# Minibinder mutations against a putative DNA-binding transcriptional regulator from Bacillota

Target sequence: MTKRNVKDPEERKQELINIASRLFEKYGYEKVSVRDILAEVNGAPGMFYYYFKSKEDIFLACMETYFEEKLKNKLDILQNKEMDYEERIKIVRELIVKDIGQFTTRYNFSKENSITDNSYRLWELIHYIGKFINVYSEFIIEGIENKK

Starting binder sequence: SREIRRLFRDFFDELVDAFDSDDDDDFDDAFDEAFDAVGEFPDELNSEEMDLIILQIAEFVEFLRIFRRRRR

Predicted structure:
């Protein structure tokens, strides 16, 4: 009767992030509680606090996951050499404009709700930004080399 | 082409420094400096490539504002 497929901690963490993201999107940041998130997985409070320190902490993880997903999508397009170079520019430009609008309104998050100092998370985001720089550099070099 | 990689890295370093600043004006200044730095890219970049780079920078700035330390 025991369940052998206990979720890997990373899968459980991501499940919580996905649930929180859906709830924040539907109800807005302020109207979602840790209890609401736990209700979706029938989880005890200790399970949540094993992965996240607070509602703000999981919110930041939601935004990180969202940004990483959107960035990966755009980088994949830039790296797709089977797609026309100019078409790649057009598509990625349209996606960037769309995504910028969504960051500020996605969860009805007010700028008055302060984010505490999170230097640890900044370090991780900085490494991710470096990856985008490499892809963009190679994309521009491709355009220059193909015109020679 | 190595010059292009260096230009992007220099911009990235500037953005990181501005992000760690407590001054909101420094963060806006990083965007303006990034915009100016795009002008140092090879003349072979067309306007659509330059616009794409500027837009991606703007997206990063808006995203990073979410994690930004509050003013004191």
């Amino acid at each position: 009767m025991t369940k052998r497929n206990v979720k890997d901690p990373e899968e459980r963490k991501q499940e919580l992030i996905n649930i929180a993201s859906r709830l924040f999107e539907k109800y807005g940041y302020e109207k979602v509680s840790v209890r609401d998130i736990l209700a979706e997985v029938n989880g005890a409070p200790g399970m949540f606090y094993y992965y996240f320190k607070s509602k703000e902490d999981i919110f930041l993880a939601c935004m990180e996951t969202y940004f990483e997903e959107k960035l990966k999508n755009k980088l994949d397009i830039l790296q797709n050499k089977e797609m026309d170079y100019e078409e790649r520019i057009k598509i990625v430009r349209e996606l960037i404009v769309k995504d910028i609008g969504q960051f500020t309104t996605r969860y009805n998050f007010s700028k008055e709700n302060s984010i505490t100092d999170n230097s640890y998370r900044l370090w991780e985001l900085i490494h991710y930004i470096g990856k985008f720089i490499n892809v963009y550099s190679e994309f521009i070099i491709e355009g220059i080399e193909n015109k020679k | 082409s190595r010059e292009i990689r260096r230009l992007f890295r220099d911009f990235f370093d500037e953005l990181v420094d501005a992000f760690d600043s407590d001054d909101d004006d420094d963060f806006d200044d990083a965007f303006d400096e990034a915009f100016d730095a795009v002008g140092e890219f090879p003349d072979e970049l067309n306007s659509e490539e330059m616009d794409l780079i500027i837009l991606q920078i703007a997206e990063f700035v808006e995203f990073l504002r979410i994690f930004r330390r509050r003013r004191r």

All structures and outcomes here are computed by a structural model and, though plausible, have not been tested experimentally.

## Round 1

The combination p.Glu44Leu/p.Ile66Val/p.Phe67Leu ranks lower than the starting design, which remains the current lead. In binder helix 3, Phe67 lies against target Leu60, Glu64 and Leu125, whereas the smaller leucine reaches only Leu125. That loss may outweigh the packing of binder Val66 on target Met63 and Phe103. Loop position 44 touches target Ile144 either way.

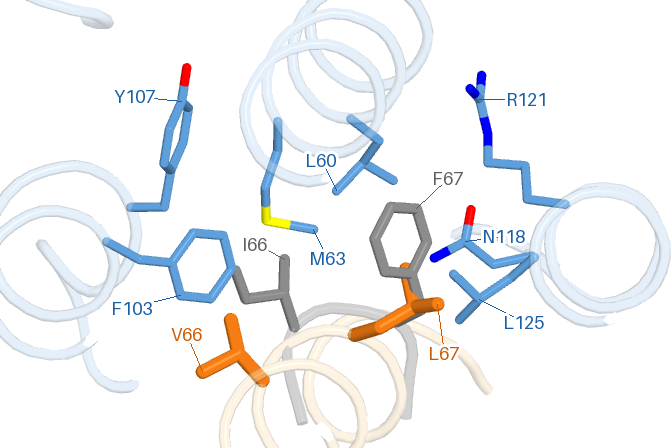
Binder p.Phe67Leu/p.Ile66Val near target Met63, Phe103 and Leu125, with old side chains gray, new ones orange and target residues blue. The close-ups each come from a single predicted structure, whose polar contacts are dashed; only those that persist from model to model count as bonds in the text.

## Round 2

With p.Glu49Asp/p.Leu52Asn/p.Arg69Lys, the design ranks far lower and is set aside. The model cannot place it reliably, so only the former contacts offer clues. In helix 3 of the current lead, Glu49 hydrogen-bonds to target Tyr85, and Leu52 nestles among target Ile89, Val92, Arg93 and Tyr136. Polar asparagine probably suits that largely nonpolar site poorly.

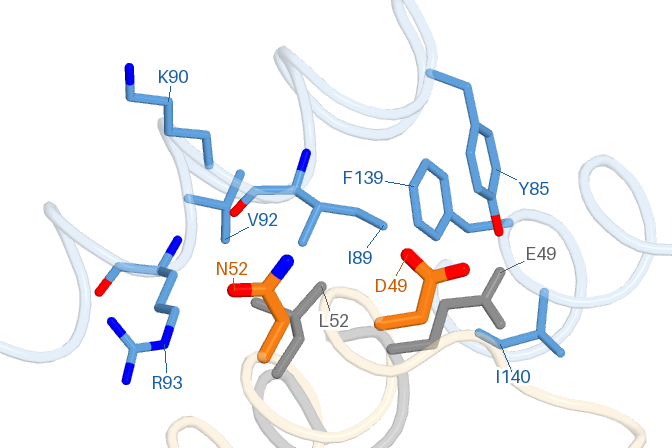
Binder p.Leu52Asn/p.Glu49Asp, overlaid on the earlier pose, near target Tyr85, Ile89 and Val92.

## Round 3

The single mutation p.Gln56Met is expected to enhance affinity and gives a new current lead. In binder helix 3, Gln56 packs against target Ile96, Phe132 and Tyr136 and hydrogen-bonds to the last. Methionine retains only the Tyr136 packing, but binder Leu52 now reaches target Phe139, and binder Phe60 reaches target Ile133. Removing an amide from hydrophobic surroundings may be worth more than its hydrogen bond.

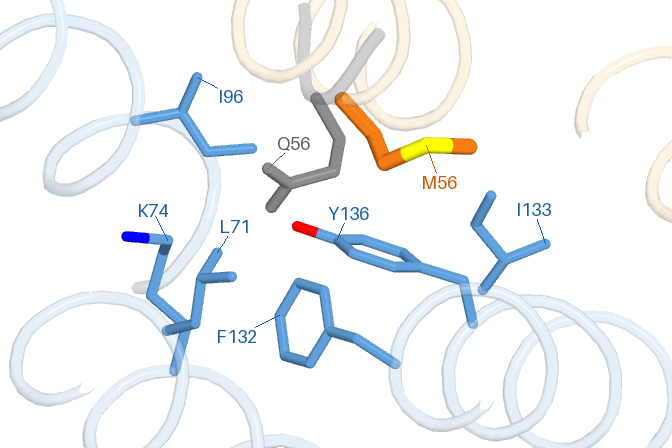
Binder p.Gln56Met near target Ile96, Phe132 and Tyr136.

## Round 4

Together, p.Asp29Arg/p.Ile66Phe/p.Arg70Leu are predicted to be helpful, and all are carried forward. At the end of binder helix 3, Phe66 covers target Met63, Phe103 and Thr104, where isoleucine met Phe103 and Asn108. Binder Leu70 gives up arginine's hydrogen bond to target Ser110 and settles against Met63, Ile115 and Leu122. Better nonpolar packing is a plausible cause, though no mutation is isolated. Binder position 29, in helix 2, has no lasting target contact.

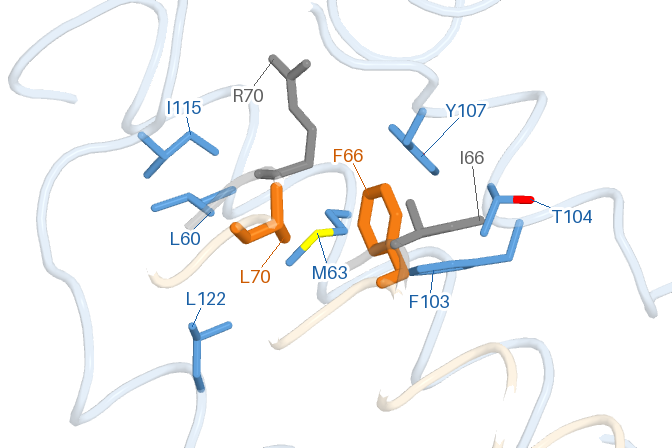
Binder p.Arg70Leu/p.Ile66Phe near target Met63, Phe103, Ile115 and Leu122.

## Round 5

Introducing p.Phe12Gln/p.Leu55Tyr/p.Arg69Lys is expected to reduce affinity, so the current lead stands. In binder helix 1, Gln12 keeps target Gly130 and Ile133 but loses Ile126 and Ile129. Binder Tyr55 has the same partners as leucine, while binder Glu62 loses its hydrogen bond to the backbone of target Gly101. The contacts do not single out a cause.

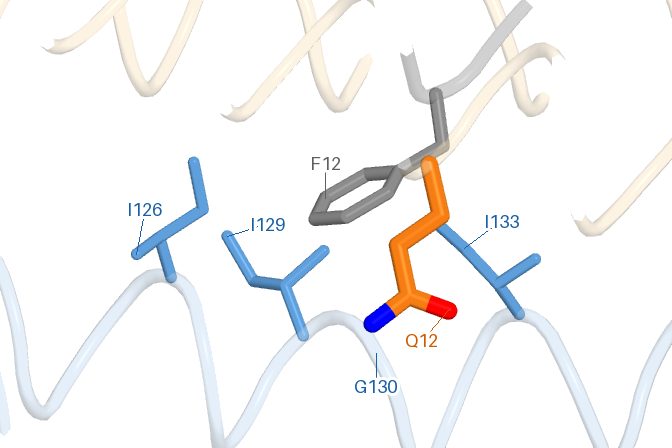
Binder p.Phe12Gln near target Ile126, Ile129, Gly130 and Ile133.

## Round 6

The set p.Phe8Gln/p.Phe67Leu/p.Leu70Phe is predicted to be very harmful and is dropped. Gln8, in binder helix 1, loses the ring's contacts with target Tyr136, Ser137 and Ile140. Binder Leu67 touches target Leu122 and Leu125 but leaves Met63, Phe67 and Phe103. Binder Phe70 finds new partners, including target Phe59 and Phe109, apparently without making up the loss.

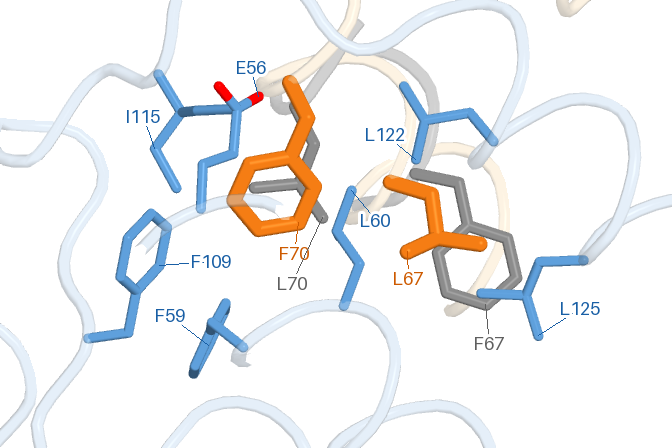
Binder p.Leu70Phe/p.Phe67Leu near target Phe59, Phe109, Leu122 and Leu125.

## Round 7

The variant p.Phe12Leu/p.Glu48Asp/p.Phe67Asn ranks lower and is not kept. Binder Asp48, early in helix 3, gains a salt bridge to target Arg93, while binder Leu12 loses target Ile126 and Ile129. Small, polar Asn67 of the binder only grazes the target, probably leaving the ring's hydrophobic site underfilled.

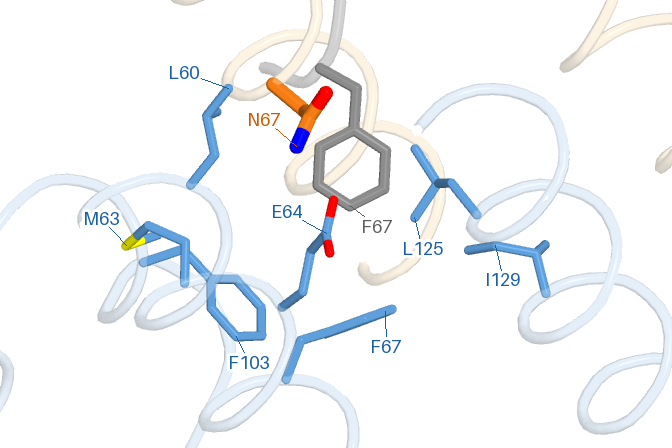
Binder p.Phe67Asn near target Met63, Phe67, Phe103 and Leu125.

## Round 8

For p.Leu52Ile/p.Phe67His/p.Arg71Asn, the prediction is a large reduction in affinity, leaving the current lead in place. Binder Ile52 loses target Arg93 and Phe139, perhaps because it branches closer to the backbone than leucine. Binder His67 hydrogen-bonds to target Glu64 but abandons Met63, Phe67 and Phe103. Asn71, in the binder's tail, bonds to the backbone of target Asn118. These polar gains seem a poor exchange for the packing.

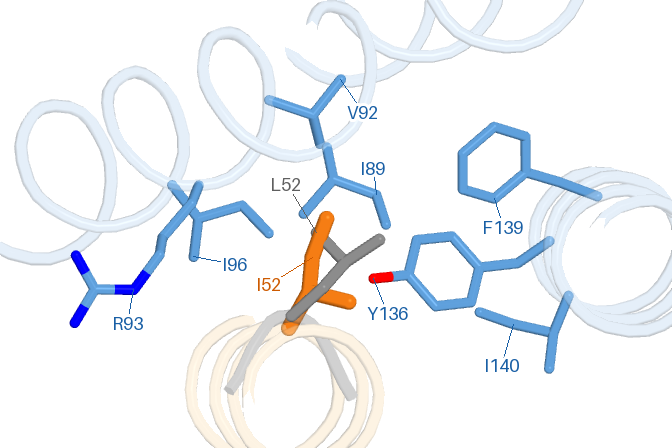
Binder p.Leu52Ile near target Ile89, Val92, Arg93 and Phe139.

## Round 9

Applying p.Phe8Leu/p.Glu62Ala/p.Phe63Met is predicted to be harmful, and none is retained. Binder Leu8 keeps only target Ser137, and binder Ala62 cannot form the side-chain hydrogen bond to target Gly101. In binder helix 3, Met63 still meets target Phe67 and Leu71 but trades Phe103 for Ile129. Any of these changes could contribute.

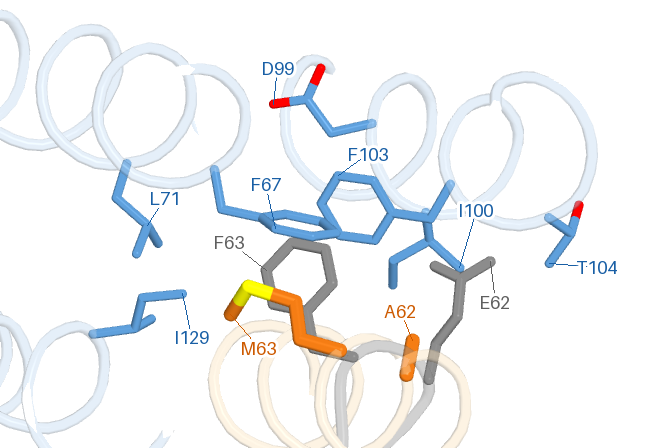
Binder p.Phe63Met/p.Glu62Ala near target Phe67, Leu71, Ile100 and Phe103.

## Round 10

The design bearing p.Arg5Ile/p.Leu15Arg/p.Leu52Ile ranks far lower and is discarded. No dependable binding geometry emerges. In binder helix 1, Ile5 cannot reproduce arginine's salt bridge to target Glu138, and Arg15 puts a charge where leucine brushed target Ile133. Each replacement of binder Leu52 has accompanied a steep fall, suggesting a shape-sensitive site.

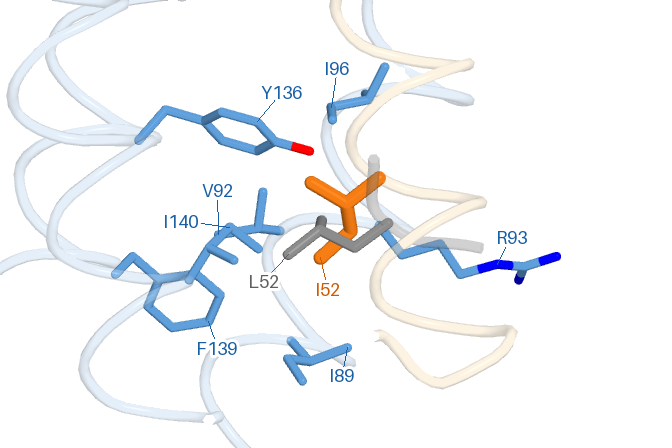
Binder p.Leu52Ile near target Ile89, Val92, Tyr136 and Phe139.

## Round 11

The mutations p.Glu48Lys/p.Ile53Met/p.Phe60Glu are expected to reduce affinity sharply and are not adopted. Phe60, midway along binder helix 3, sits among target Leu71, Ile129, Phe132, Ile133 and Tyr136. Glutamate keeps only Ile129, and the binder shifts position. Placing a charge in this hydrophobic pocket probably costs more than is gained by binder Lys48 pairing with target Glu86, or binder Met53 reaching target Phe132 and Tyr136.

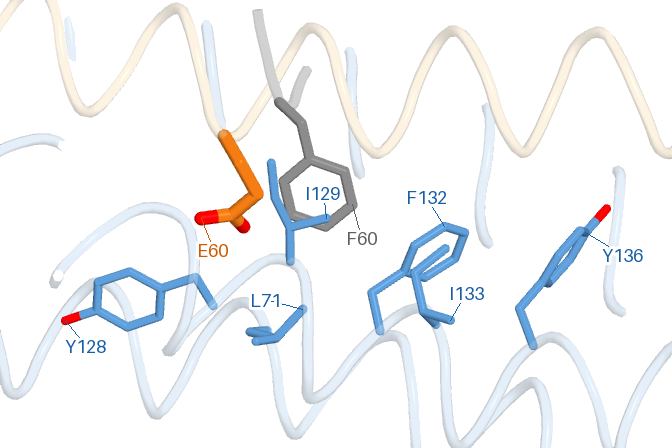
Binder p.Phe60Glu near target Leu71, Ile129, Phe132 and Tyr136.

## Round 12

On its own, p.Asn46Lys ranks lower, so asparagine stays. This residue, in the loop before binder helix 3, only skims the target, whereas lysine forms a salt bridge with target Glu86. Farther away, binder Phe19 loses target Trp123, and binder Glu62 loses its bond to target Gly101. The new ion pair may come at the expense of fit elsewhere.

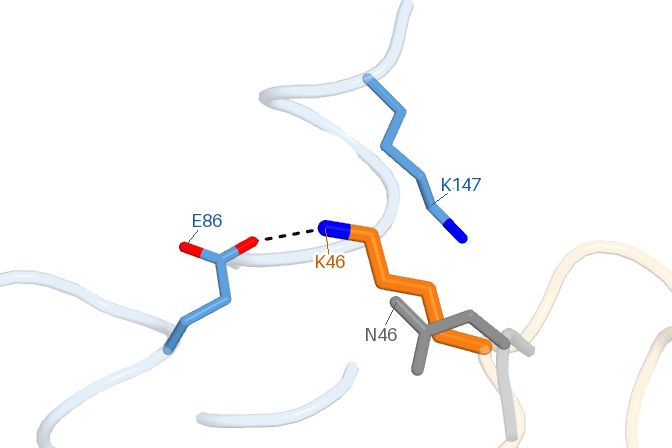
Binder p.Asn46Lys near target Glu86 and Lys147.

## Round 13

The trio p.Glu62Asp/p.Phe66Tyr/p.Arg72Gln is predicted to be harmful, and the current lead is unchanged. Binder Tyr66 keeps phenylalanine's partners, and terminal position 72 remains peripheral. The clearest loss is at binder Asp62, which appears too short to hydrogen-bond to target Gly101 or pack firmly against Ile100 and Thr104.

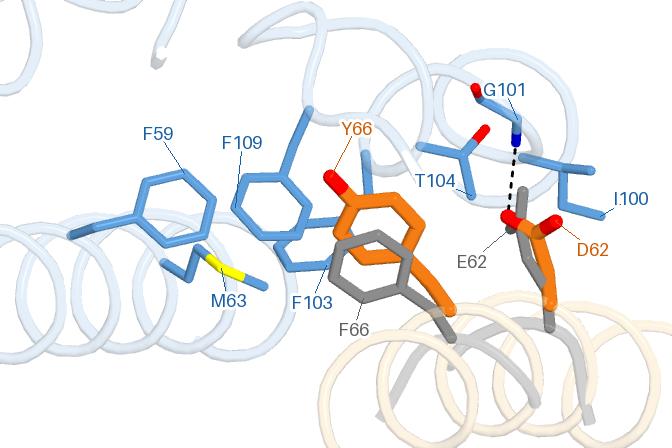
Binder p.Phe66Tyr/p.Glu62Asp near target Ile100, Gly101, Phe103 and Thr104.

## Round 14

The combination p.Ser1Asn/p.Asp20Ala/p.Phe63Tyr is predicted to be harmless, but ranks about level and is not carried forward. Binder Tyr63 preserves the ring's contacts with target Phe67, Leu71 and Phe103, suggesting room for a hydroxyl. Binder Asn1 adds a hydrogen bond to target Glu145, while binder Ala20 loses touch with target Trp123.

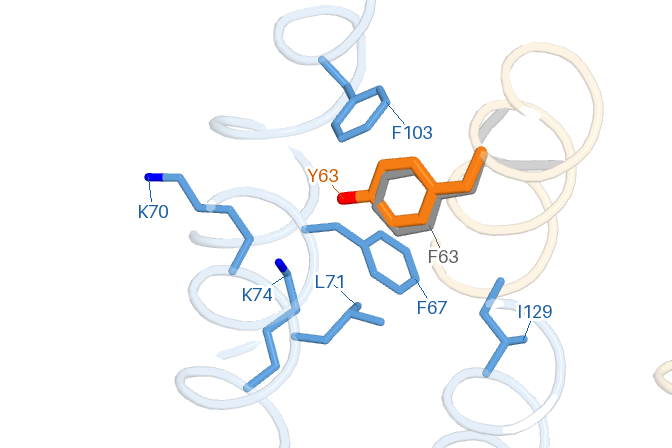
Binder p.Phe63Tyr near target Phe67, Leu71 and Phe103.

## Round 15

With p.Glu62Leu/p.Phe66Leu/p.Arg69Leu, affinity is expected to fall steeply, so the current lead holds. Binder Leu62 packs against target Ile100 and Thr104 but lacks the bond to Gly101. Binder Leu66 retains target Phe103 and loses Met63 and Thr104, while binder Leu69 finds no stable partner. Leucine apparently replaces neither the hydrogen bond nor the broad ring.

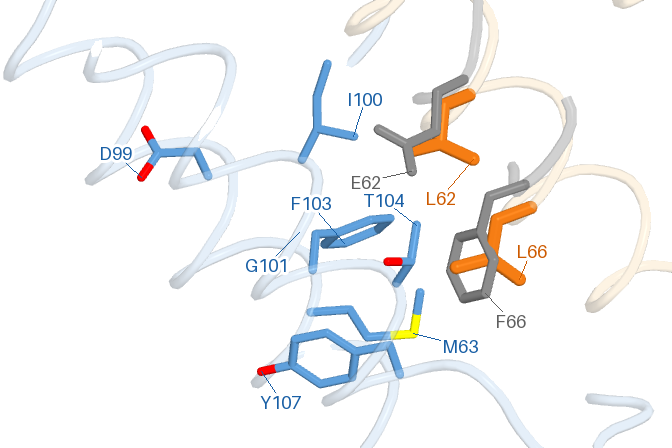
Binder p.Glu62Leu/p.Phe66Leu near target Met63, Gly101, Phe103 and Thr104.

## Round 16

The variant p.Phe12Glu/p.Glu48Asp/p.Leu64Ala ranks higher and becomes the current lead. Binder Asp48 packs against target Ile89 and forms a salt bridge with Arg93, despite the nearby like charge of Glu86, to which binder Asn46 now hydrogen-bonds. Binder Glu12 and Ala64 both withdraw from target Ile126 and Ile129, so packing does not explain the gain. Asp48 may help, but it also appears in the lower-ranked design of round 7. The ring at binder position 12 is evidently dispensable in this combination.

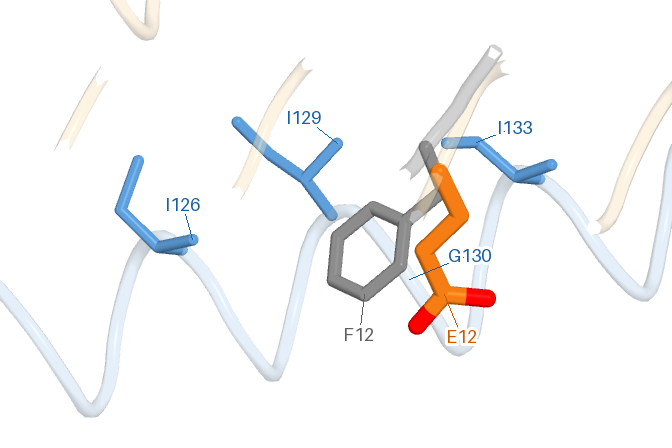
Binder p.Phe12Glu near target Ile126, Ile129, Gly130 and Ile133.

## Final design and what the target favors

The best design combines the mutations of rounds 3, 4 and 16. It ranks far higher than the start, and its interface is predicted with confidence.

Final binder sequence: SREIRRLFRDFEDELVDAFDSDDDDDFDRAFDEAFDAVGEFPDELNSDEMDLIILMIAEFVEFARFFRRLRR

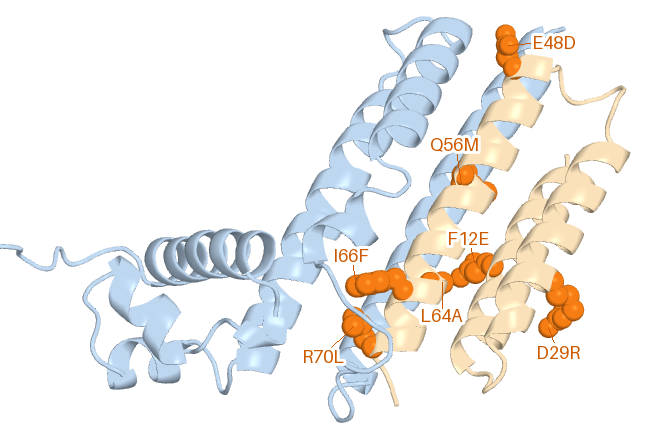
The final complex, with the target pale blue, the binder pale orange and side chains that differ from the start as orange spheres.

The predictions favor a hydrophobic face along binder helix 3. It places Leu52 against target Ile89, Val92 and Phe139, Met56 against target Tyr136, and Phe60 beside target Leu71 and Phe132. Aromatic rings at binder positions 63, 66 and 67 gather around target Phe103, with tyrosine tolerated at 63, and binder Leu70 extends the face to target Ile115 and Leu122. Binder helix 1 adds Phe8 against target Tyr136 and Ile140.

The favored polar contacts flank this face: binder Glu62 with the backbone of target Gly101, binder Arg5 with target Glu138, binder Glu49 with target Tyr85, and possibly binder Asp48 with target Arg93.

The predictions discourage replacing binder Leu52, even with isoleucine, shrinking the rings at 8, 66 and 67, putting a charge at 60, or losing the hydrogen bond at 62. These preferences are inferred from grouped mutations. The isolated changes at binder positions 56 and 46 suggest that a hydrogen bond or salt bridge is not worth having at the cost of the surrounding fit.